Mutating a nanobody against a helix-turn-helix regulator

The target is a helix-turn-helix transcriptional regulator from a Deltaproteobacteria bacterium.

Target sequence: MTGQDLKKWRKRWGITQIELARLLGTYQETISRWEREKRGIPSHLSLALEALEHRLMKGGKNGFAGRMPRVQKAK

Starting nanobody, numbered sequentially along the chain: QVQLVESGGGLVQAGGSLRLSCTASGYTSGIRREAWYRQAPGKERELVAAIFLDGSIKYADSVKGRFTISRDNTKNTVSLQMDSLKPEDTAVYYCNAITFDPRRGRFLNFWGQGTQVTVSS

The predicted pose of the binder on its target:
Amino acid sequence: MTGQDLKKWRKRWGITQIELARLLGTYQETISRWEREKRGIPSHLSLALEALEHRLMKGGKNGFAGRMPRVQKAK
Amino acid sequence: QVQLVESGGGLVQAGGSLRLSCTASGYTSGIRREAWYRQAPGKERELVAAIFLDGSIKYADSVKGRFTISRDNTKNTVSLQMDSLKPEDTAVYYCNAITFDPRRGRFLNFWGQGTQVTVSS
């Protein structure tokens, strides 16, 4: 996943860098550096985003929350 | 909270057309993606068409060139124009909206009750 791919994903969903940071449990500055390729994007991030999209489709009742899997980082 | 109300389903002969409509109410400013899904008996629910906040569109391969998704933000409606209908398009069609809750930092999904589309040969 490139920085441009991440930015396209975020814009497609219409969320800000701050909102994506909240979704991922990180800082806006980390998102900014990933998108500008000033910091390496974790290789598993694309799988986490894909898993999120699949979870959003599985909810059977209104208001079902899609959460990011917590696989790697303690904050 | 978002409520979705579908209309426009029914019975049609193969080769015919139907137009589905979905009107959203409630927290509509938070909607980030709208979509139509369908579920035939004994099959899993599948994506038919999606329209994202940036206006990008995705179709299932089986409906490309036959179905058209569109959105009217002034009426908070999303429509699915279904042309050249086939018996295999027979299913319950569901409207879906995904919102983002900035307070919780989470996406939320909402579903309509579904509308039956039946295509006879």
């Amino acid at each position: 996943m490139t920085g441009q791919d991440l930015k396209k994903w975020r814009k497609r969903w219409g969320i800000t860098q701050i909102e994506l940071a909240r979704l991922l449990g990180t800082y806006q500055e980390t998102i900014s550096r990933w998108e500008r390729e000033k910091r390496g994007i974790p290789s598993h991030l694309s799988l986490a985003l894909e898993a999120l999209e699949h979870r959003l489709m599985k909810g059977g009742k209104n208001g079902f929350a899609g959460r990011m899997p917590r696989v790697q980082k303690a904050k | 909270q978002v409520q979705l109300v579908e209309s426009g389903g029914g019975l049609v002969q193969a080769g015919g057309s139907l137009r589905l409509s979905c009107t959203a109410s409630g927290y509509t400013s938070g909607i980030r993606r709208e979509a139509w899904y369908r579920q035939a008996p004994g099959k899993e629910r599948e994506l038919v068409a999606a329209i994202f906040l940036d206006g990008s569109i995705k179709y299932a391969d089986s409906v490309k060139g036959r179905f058209t998704i569109s959105r009217d933000n002034t009426k908070n409606t999303v429509s699915l124009q279904m042309d050249s209908l086939k018996p295999e398009d027979t299913a319950v069609y569901y409207c879906n909206a995904i919102t983002f809750d900035p307070r919780r930092g989470r996406f939320l999904n909402f579903w309509g009750q579904g509308t039956q589309v039946t295509v006879s040969s």

All structures and binding effects here are computed predictions, untested by experiment.

Problem: In the binder's CDR3 loop, Gly105 grazes target Arg22 and Leu23, while Phe107 nestles against target Trp13, Ile15, Leu23, Leu52 and Leu56. How does p.Gly105Ser + p.Phe107Tyr fare against the starting design?

Solution: It is predicted to fare far worse, so the start remains the running best. No reliable binding arrangement emerges. Tyrosine's hydroxyl may be unwelcome in that greasy patch, though the two mutations are tested together.

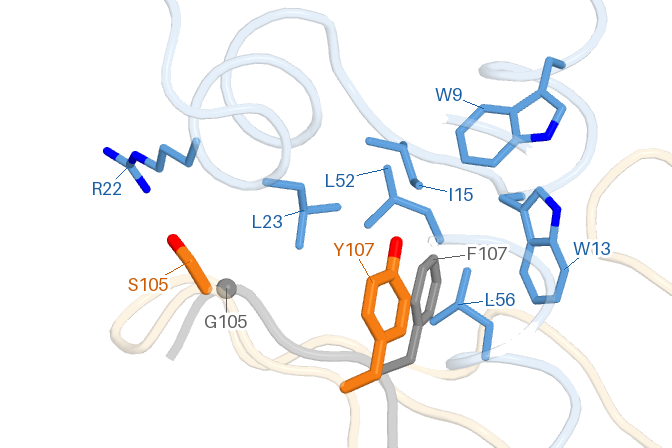
p.Phe107Tyr and p.Gly105Ser, with old side chains gray, new ones orange and target residues, including Trp13, Arg22 and Leu56, blue. In every panel, a dashed line is a polar contact in that particular model; the text goes by what most predictions agree on, which may be fewer bonds.

Problem: Binder Gly30 and Lys58 have no lasting contacts, and Asn109 shares a backbone hydrogen bond with target Gly63. Is p.Gly30Ser + p.Lys58Arg + p.Asn109Asp expected to increase affinity?

Solution: No, a decrease is expected. Asp109 bonds to target Gly60 instead. Arg58 forms a salt bridge with target Glu53 but approaches target Arg12, where repulsion may outweigh the gain.

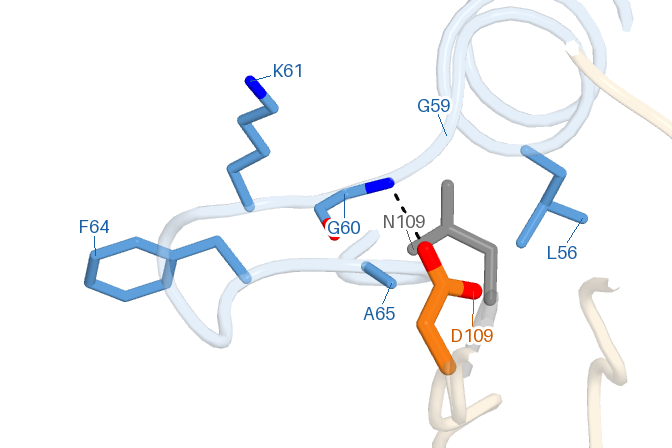
p.Asn109Asp with target Gly59, Gly60 and Phe64.

Problem: Binder Phe52, in CDR2, rests on target Arg12 and Trp13, and Gly105 skims target Arg22. Does p.Phe52Trp + p.Gly105Ser make the binder stickier?

Solution: No, it is modelled as about equally sticky and is not kept. Trp52 adds target Met57 and Ser105 leans on target Arg22, which loses its bond to binder Pro102. Serine's tolerance here points to Tyr107 as the first mutant's likelier liability.

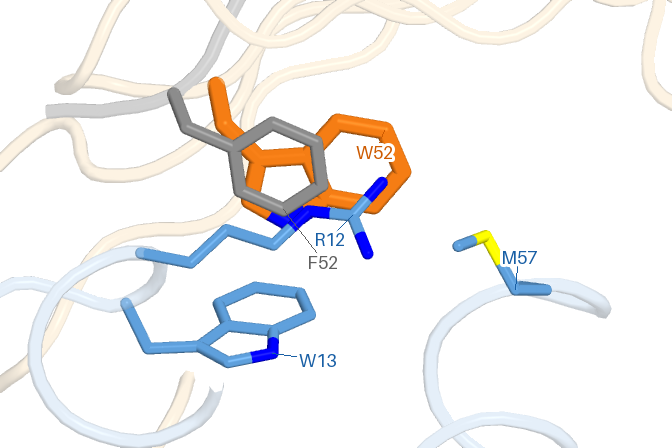
p.Phe52Trp with target Arg12, Trp13 and Met57.

Problem: Binder Phe52 covers target Arg12 and Trp13, while Phe100, in CDR3, lies against target Ile15 and Glu19. What would you anticipate from p.Phe52Tyr + p.Phe100His?

Solution: A large predicted decline. Both rings keep their partners, and Tyr52 even hydrogen-bonds to target Arg12, so the contacts do not explain it. Burying more polar rings may be costly.

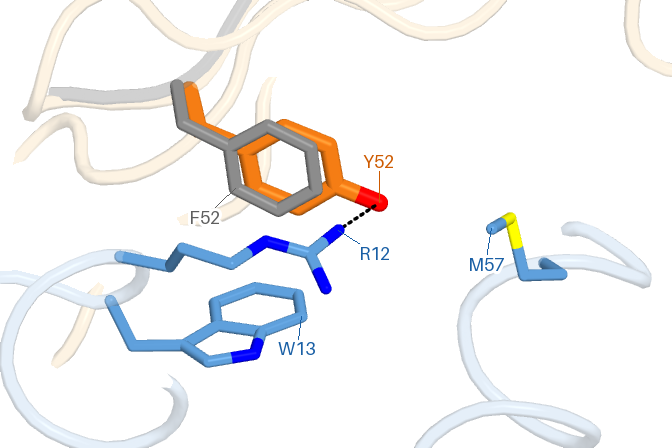
p.Phe52Tyr with target Arg12, Trp13 and Met57.

Problem: Binder Phe100 meets target Ile15 and Glu19, whereas Phe110 only brushes target Asn62. Would skipping p.Phe100Lys + p.Phe110Ser mean missing a better binder?

Solution: No, predicted binding declines. Lys100 makes a salt bridge with target Glu19 but leaves Ile15, suggesting that a charge pair cannot replace the hydrophobic contact.

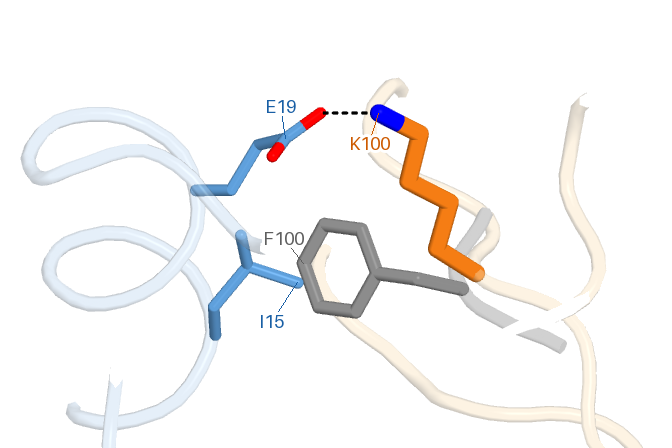
p.Phe100Lys with target Ile15 and Glu19.

Problem: Binder Leu53 touches target Gly14, Leu108 skims the target's Gly63 to Ala65 stretch, and Asn109 bonds to that Gly63. Would one anticipate weaker binding from p.Leu53Ala + p.Leu108Tyr + p.Asn109Asp?

Solution: No, better binding is predicted, and this mutant becomes the running best. Ala53 makes a backbone hydrogen bond with target Arg12, perhaps because a smaller residue lets CDR2 approach. Tyr108 lies on target Gly63 and Ala65, and Asp109 bonds to the target backbone at Gly60, Gly63 and Phe64. Asp109 also appears in an earlier loser, so the credit belongs to the combination.

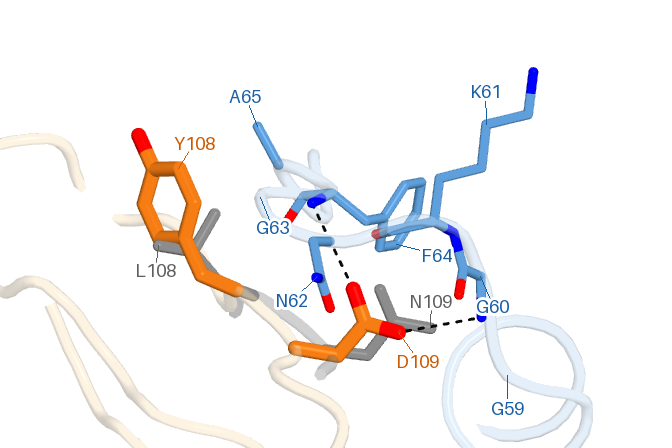
p.Asn109Asp and p.Leu108Tyr with target Gly59 through Ala65.

Problem: Binder Gly105 grazes target Arg22 and Leu23, and Tyr108 covers target Gly63 and Ala65. How does p.Gly105Arg + p.Tyr108Ile compare with the new running best?

Solution: It fares about equally in the prediction and is set aside. Arg105 reaches target Arg22 but sits near the like charge of target Arg67, while Ile108 retains target Gly63. Both positions seem fairly forgiving.

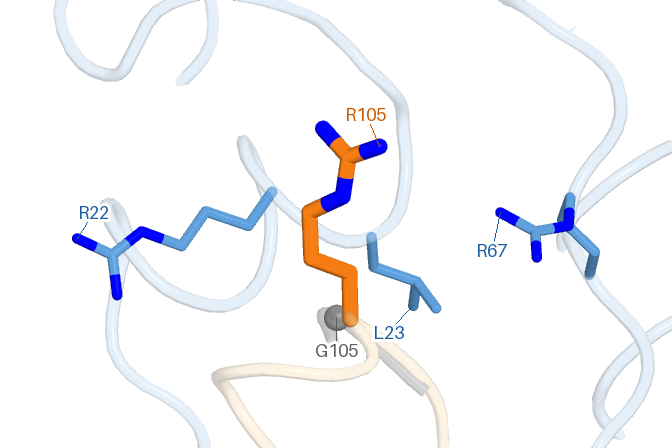
p.Gly105Arg with target Arg22, Leu23 and Arg67.

Problem: Binder Arg33, in CDR1, lies along target Trp13 and Met57, while Ser56 and Gly105 hardly reach the target. Should p.Arg33Phe + p.Ser56Arg + p.Gly105Lys raise affinity?

Solution: No, a decrease is expected. Phe33 keeps both partners and Lys105 meets target Arg22, but the binder shifts and its Arg32 loses a salt bridge to target Glu19. A rigid ring or extra positive charge may fit poorly.

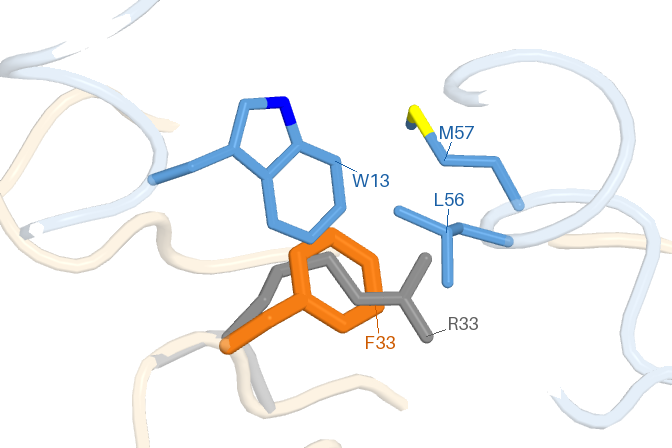
p.Arg33Phe with target Trp13, Leu56 and Met57.

Problem: Binder Phe100 presses on target Ile15, Glu19 and Leu23, and Arg103 brushes target Arg22. Does p.Phe100Asn + p.Arg103Ala make the binder stickier?

Solution: No, it is modelled as less sticky. Ala103 remains peripheral, and Asn100 scarcely reaches target Ile15 and Leu23, probably being too small and polar to cover them.

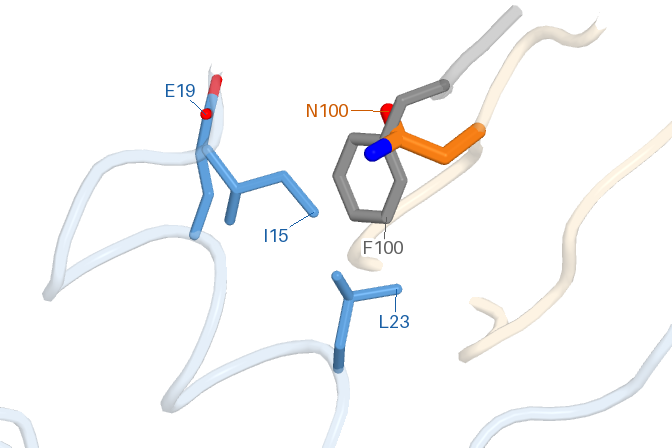
p.Phe100Asn with target Ile15, Glu19 and Leu23.

Problem: Binder Asp54 touches target Arg12, Phe100 covers the target's Ile15 patch, and Pro102 rests on target Glu19 while its backbone bonds to target Arg22. What would you anticipate from p.Asp54Leu + p.Phe100Met + p.Pro102Ser?

Solution: A steep predicted decline, with no trustworthy structure to inspect. Losing both an aromatic ring and proline's stiffness could unsettle CDR3.

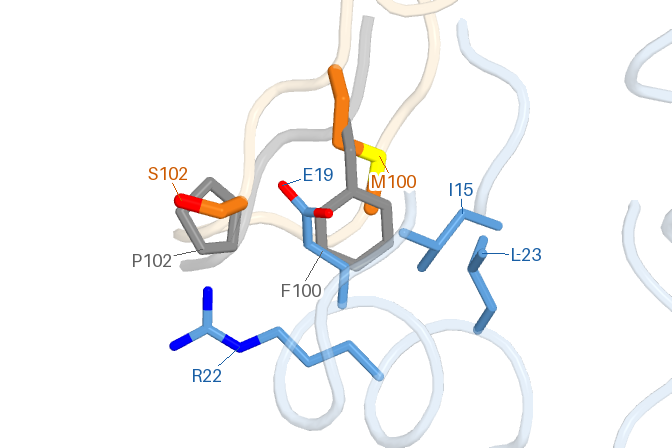
p.Phe100Met and p.Pro102Ser with target Ile15, Glu19 and Arg22.

Problem: Binder Arg106 sits against the like-charged target Arg67, Tyr108 covers target Gly63 and Ala65, and Phe110 grazes target Asn62. Would dropping p.Arg106Tyr + p.Tyr108Asn + p.Phe110Trp forfeit a better binder?

Solution: No, predicted binding is about the same, and the running best stands. Tyr106 contacts target Arg67 without repulsion, while Asn108 and Trp110 hold nothing steadily. A gain and a loss may cancel.

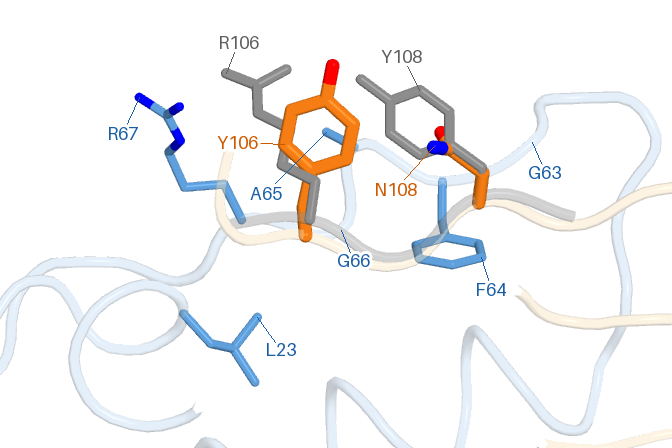
p.Arg106Tyr and p.Tyr108Asn with target Gly63, Ala65 and Arg67.

Problem: Binder Arg33 and Phe52 share target Trp13 and Met57, while Pro102 engages target Glu19 and Arg22. Should p.Arg33Met + p.Phe52Thr + p.Pro102Met bind less well than the running best?

Solution: Yes, far weaker binding is anticipated, and the binder finds no convincing placement. Removing the ring at 52 or the proline is a plausible cause, but neither is isolated.

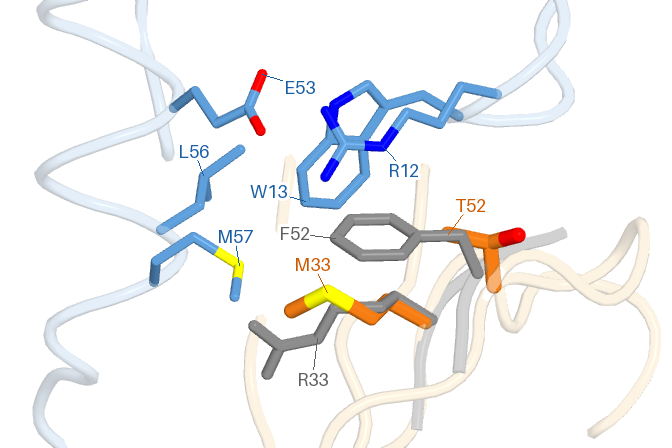
p.Arg33Met and p.Phe52Thr, laid onto the earlier design's pose, with target Arg12, Trp13 and Met57.

Problem: Binder Arg33 lies on target Trp13 and Met57, and Arg106 faces target Arg67. How does p.Arg33Met + p.Arg106Phe fare?

Solution: It is predicted to fare better, and both mutations join the running best. Met33 keeps the same partners without a charge, and Phe106 rests on target Phe64 and Arg67. Relieving repulsion and matching hydrophobic surfaces probably help, though their shares are unknown. Met33 now looks an unlikely cause of the previous collapse.

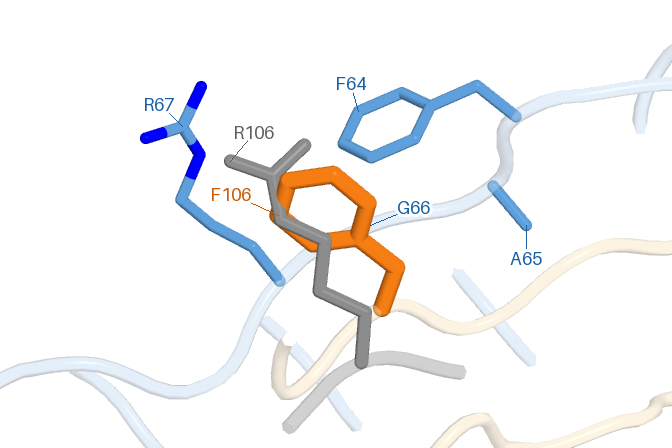
p.Arg106Phe with target Phe64 through Arg67.

Problem: Binder Phe52 covers target Arg12, Trp13 and Met57, Ala53 bonds to that Arg12, and Phe100 meets target Ile15, Leu23 and Met68. Is p.Phe52Tyr + p.Ala53Gly + p.Phe100Leu expected to increase affinity?

Solution: No, a decrease is expected. Tyr52 trades target Met57 for a hydrogen bond to target Glu53, Gly53 loses the backbone bond, and Leu100 retains only target Ile15. Thinner hydrophobic coverage and a looser CDR2 may both contribute.

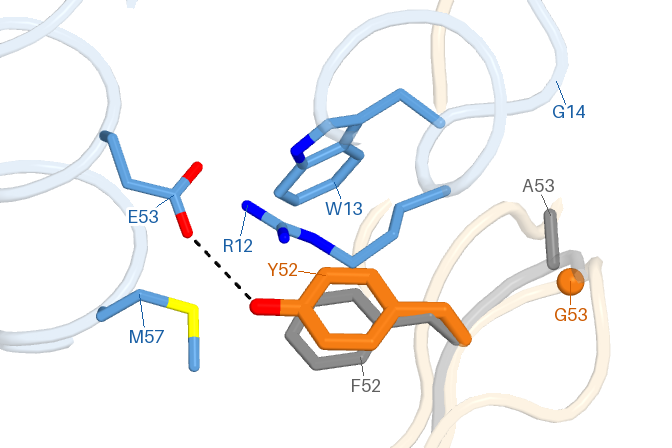
p.Phe52Tyr and p.Ala53Gly with target Arg12, Trp13 and Glu53.

Problem: Binder Met33 touches target Trp13 and Met57, Phe106 meets target Phe64 and Arg67, and Asp109 bonds to target Gly60 and Gly63. Does p.Met33Gly + p.Phe106Arg + p.Asp109Gln make the binder stickier?

Solution: No, it is computed to be less sticky. Gln109 preserves both bonds, so the likelier costs are Gly33's lost contacts and the return of a positive charge beside target Arg67.

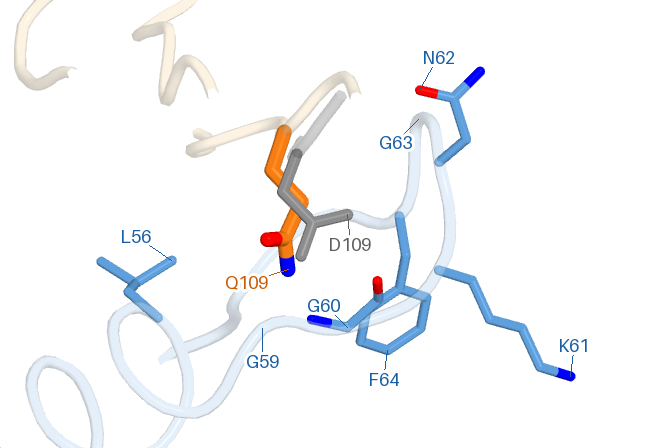
p.Asp109Gln with target Gly59, Gly60 and Gly63.

Problem: Binder Ile98, early in CDR3, sits against target Trp13 and Leu56, Phe106 meets target Phe64 and Arg67, and Phe110 skims target Asn62. What would you anticipate from p.Ile98Pro + p.Phe106Met + p.Phe110Tyr?

Solution: A large decline in predicted binding. The binder moves, Pro98 loses target Trp13, and neither Met106 nor Tyr110 finds a stable partner. Proline may distort the base of the loop.

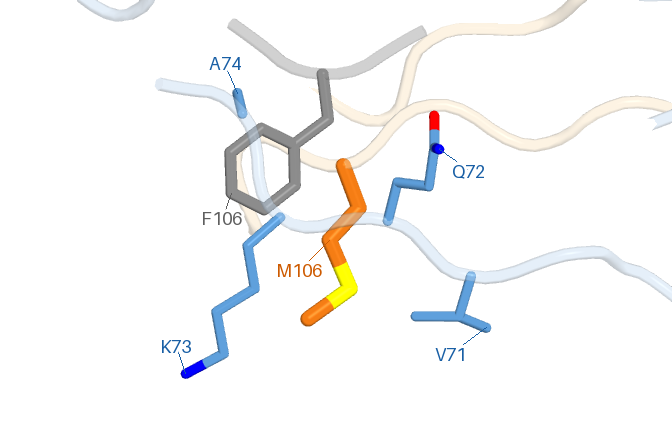
p.Phe106Met, with the old binder laid onto the new pose, and target Val71 through Ala74.

Problem: Binder Phe107 nestles among target Trp9, Trp13, Leu52, Leu56 and Met68 and pairs backbones with target Ala65 and Gly66. Binder Tyr108 lies on target Gly63 and Phe64. Would omitting p.Phe107His + p.Tyr108Trp mean missing a better binder?

Solution: No, predicted binding declines. The binder shifts, His107 has no lasting contact, and Trp108 lands on target Leu56. As with tyrosine, a more polar ring at 107 seems ill suited to this hydrophobic cluster.

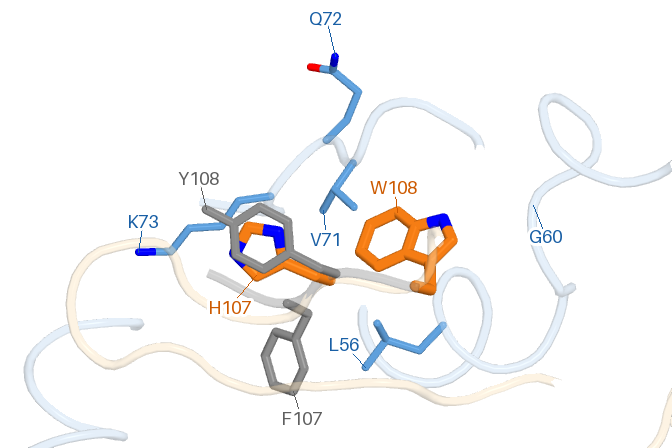
p.Phe107His and p.Tyr108Trp, with the old binder laid onto the new pose, and target Leu56, Gly60 and Val71.

Problem: Binder Ile98 contacts target Trp13 and Leu56, while the backbones of Pro102 and Arg103 bond to target Arg22. Would one anticipate weaker binding from p.Ile98Val + p.Pro102Lys + p.Arg103His?

Solution: Yes, much weaker binding is predicted. Both bonds survive, but Val98 loses target Leu56, and binder Phe100 and Gly105 lose their hold on target Met68. Shortening residue 98 and removing proline may loosen CDR3 as a whole.

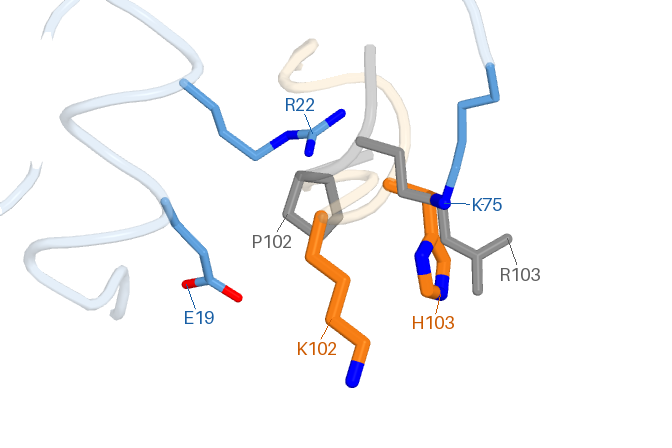
p.Pro102Lys and p.Arg103His with target Glu19, Arg22 and Lys75.

Problem: Binder Asp54 touches target Lys11 and Arg12, Ile98 meets target Trp13 and Leu56, and Asp109 bonds to target Gly60 and Gly63. How does p.Asp54Thr + p.Ile98Phe + p.Asp109Trp fare?

Solution: It is predicted to fare far worse. The binder repositions, taking Thr54 to target Glu19, Phe98 to target Leu23 and Trp109 against target Arg55. The larger side chains may not fit the earlier arrangement.

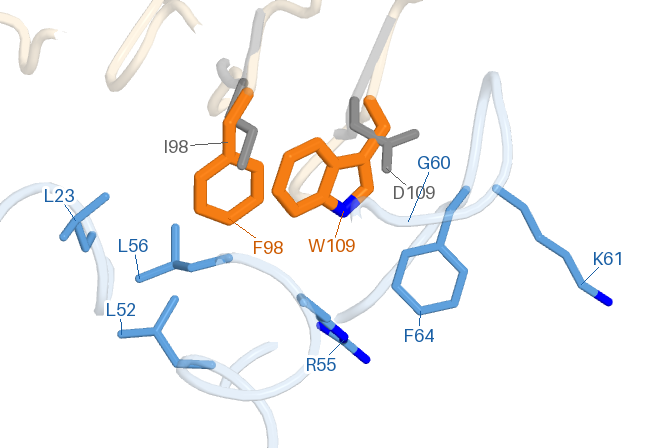
p.Asp109Trp and p.Ile98Phe, with the old binder laid onto the new pose, and target Leu23, Arg55 and Gly60.

The best design overall carries p.Arg33Met + p.Leu53Ala + p.Arg106Phe + p.Leu108Tyr + p.Asn109Asp. It is predicted to bind far better than the start, with a confidently modelled interface.

Final sequence: QVQLVESGGGLVQAGGSLRLSCTASGYTSGIRMEAWYRQAPGKERELVAAIFADGSIKYADSVKGRFTISRDNTKNTVSLQMDSLKPEDTAVYYCNAITFDPRRGFFYDFWGQGTQVTVSS

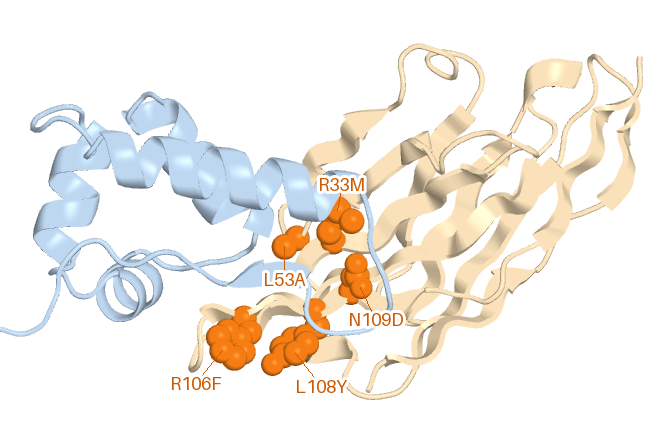
The final complex, with the target pale blue, the binder pale orange and side chains that differ from the start as orange spheres.

The predictions favor a binder that surrounds target Trp13 with hydrophobic side chains: methionine at 33, phenylalanine or tryptophan at 52, isoleucine at 98 and phenylalanine at 107. Binder Phe100 extends that cover over target Ile15 and Leu23, and Pro102 probably holds CDR3 in shape. Around this core, they favor alanine at 53, bonded to the backbone of target Arg12, an uncharged aromatic at 106 against target Arg67, and Tyr108 with Asp109 along the target's glycine-rich loop. Binder positions 105 and 110 appear more permissive.

Because the mutations come in groups, the warnings are inferences too. The predictions argue against adding polarity at binder positions 52, 100 and 107, resizing Ile98, replacing Pro102, and placing positive charge beside the target's arginines. A new salt bridge or hydrogen bond does not appear to repay lost hydrophobic contact.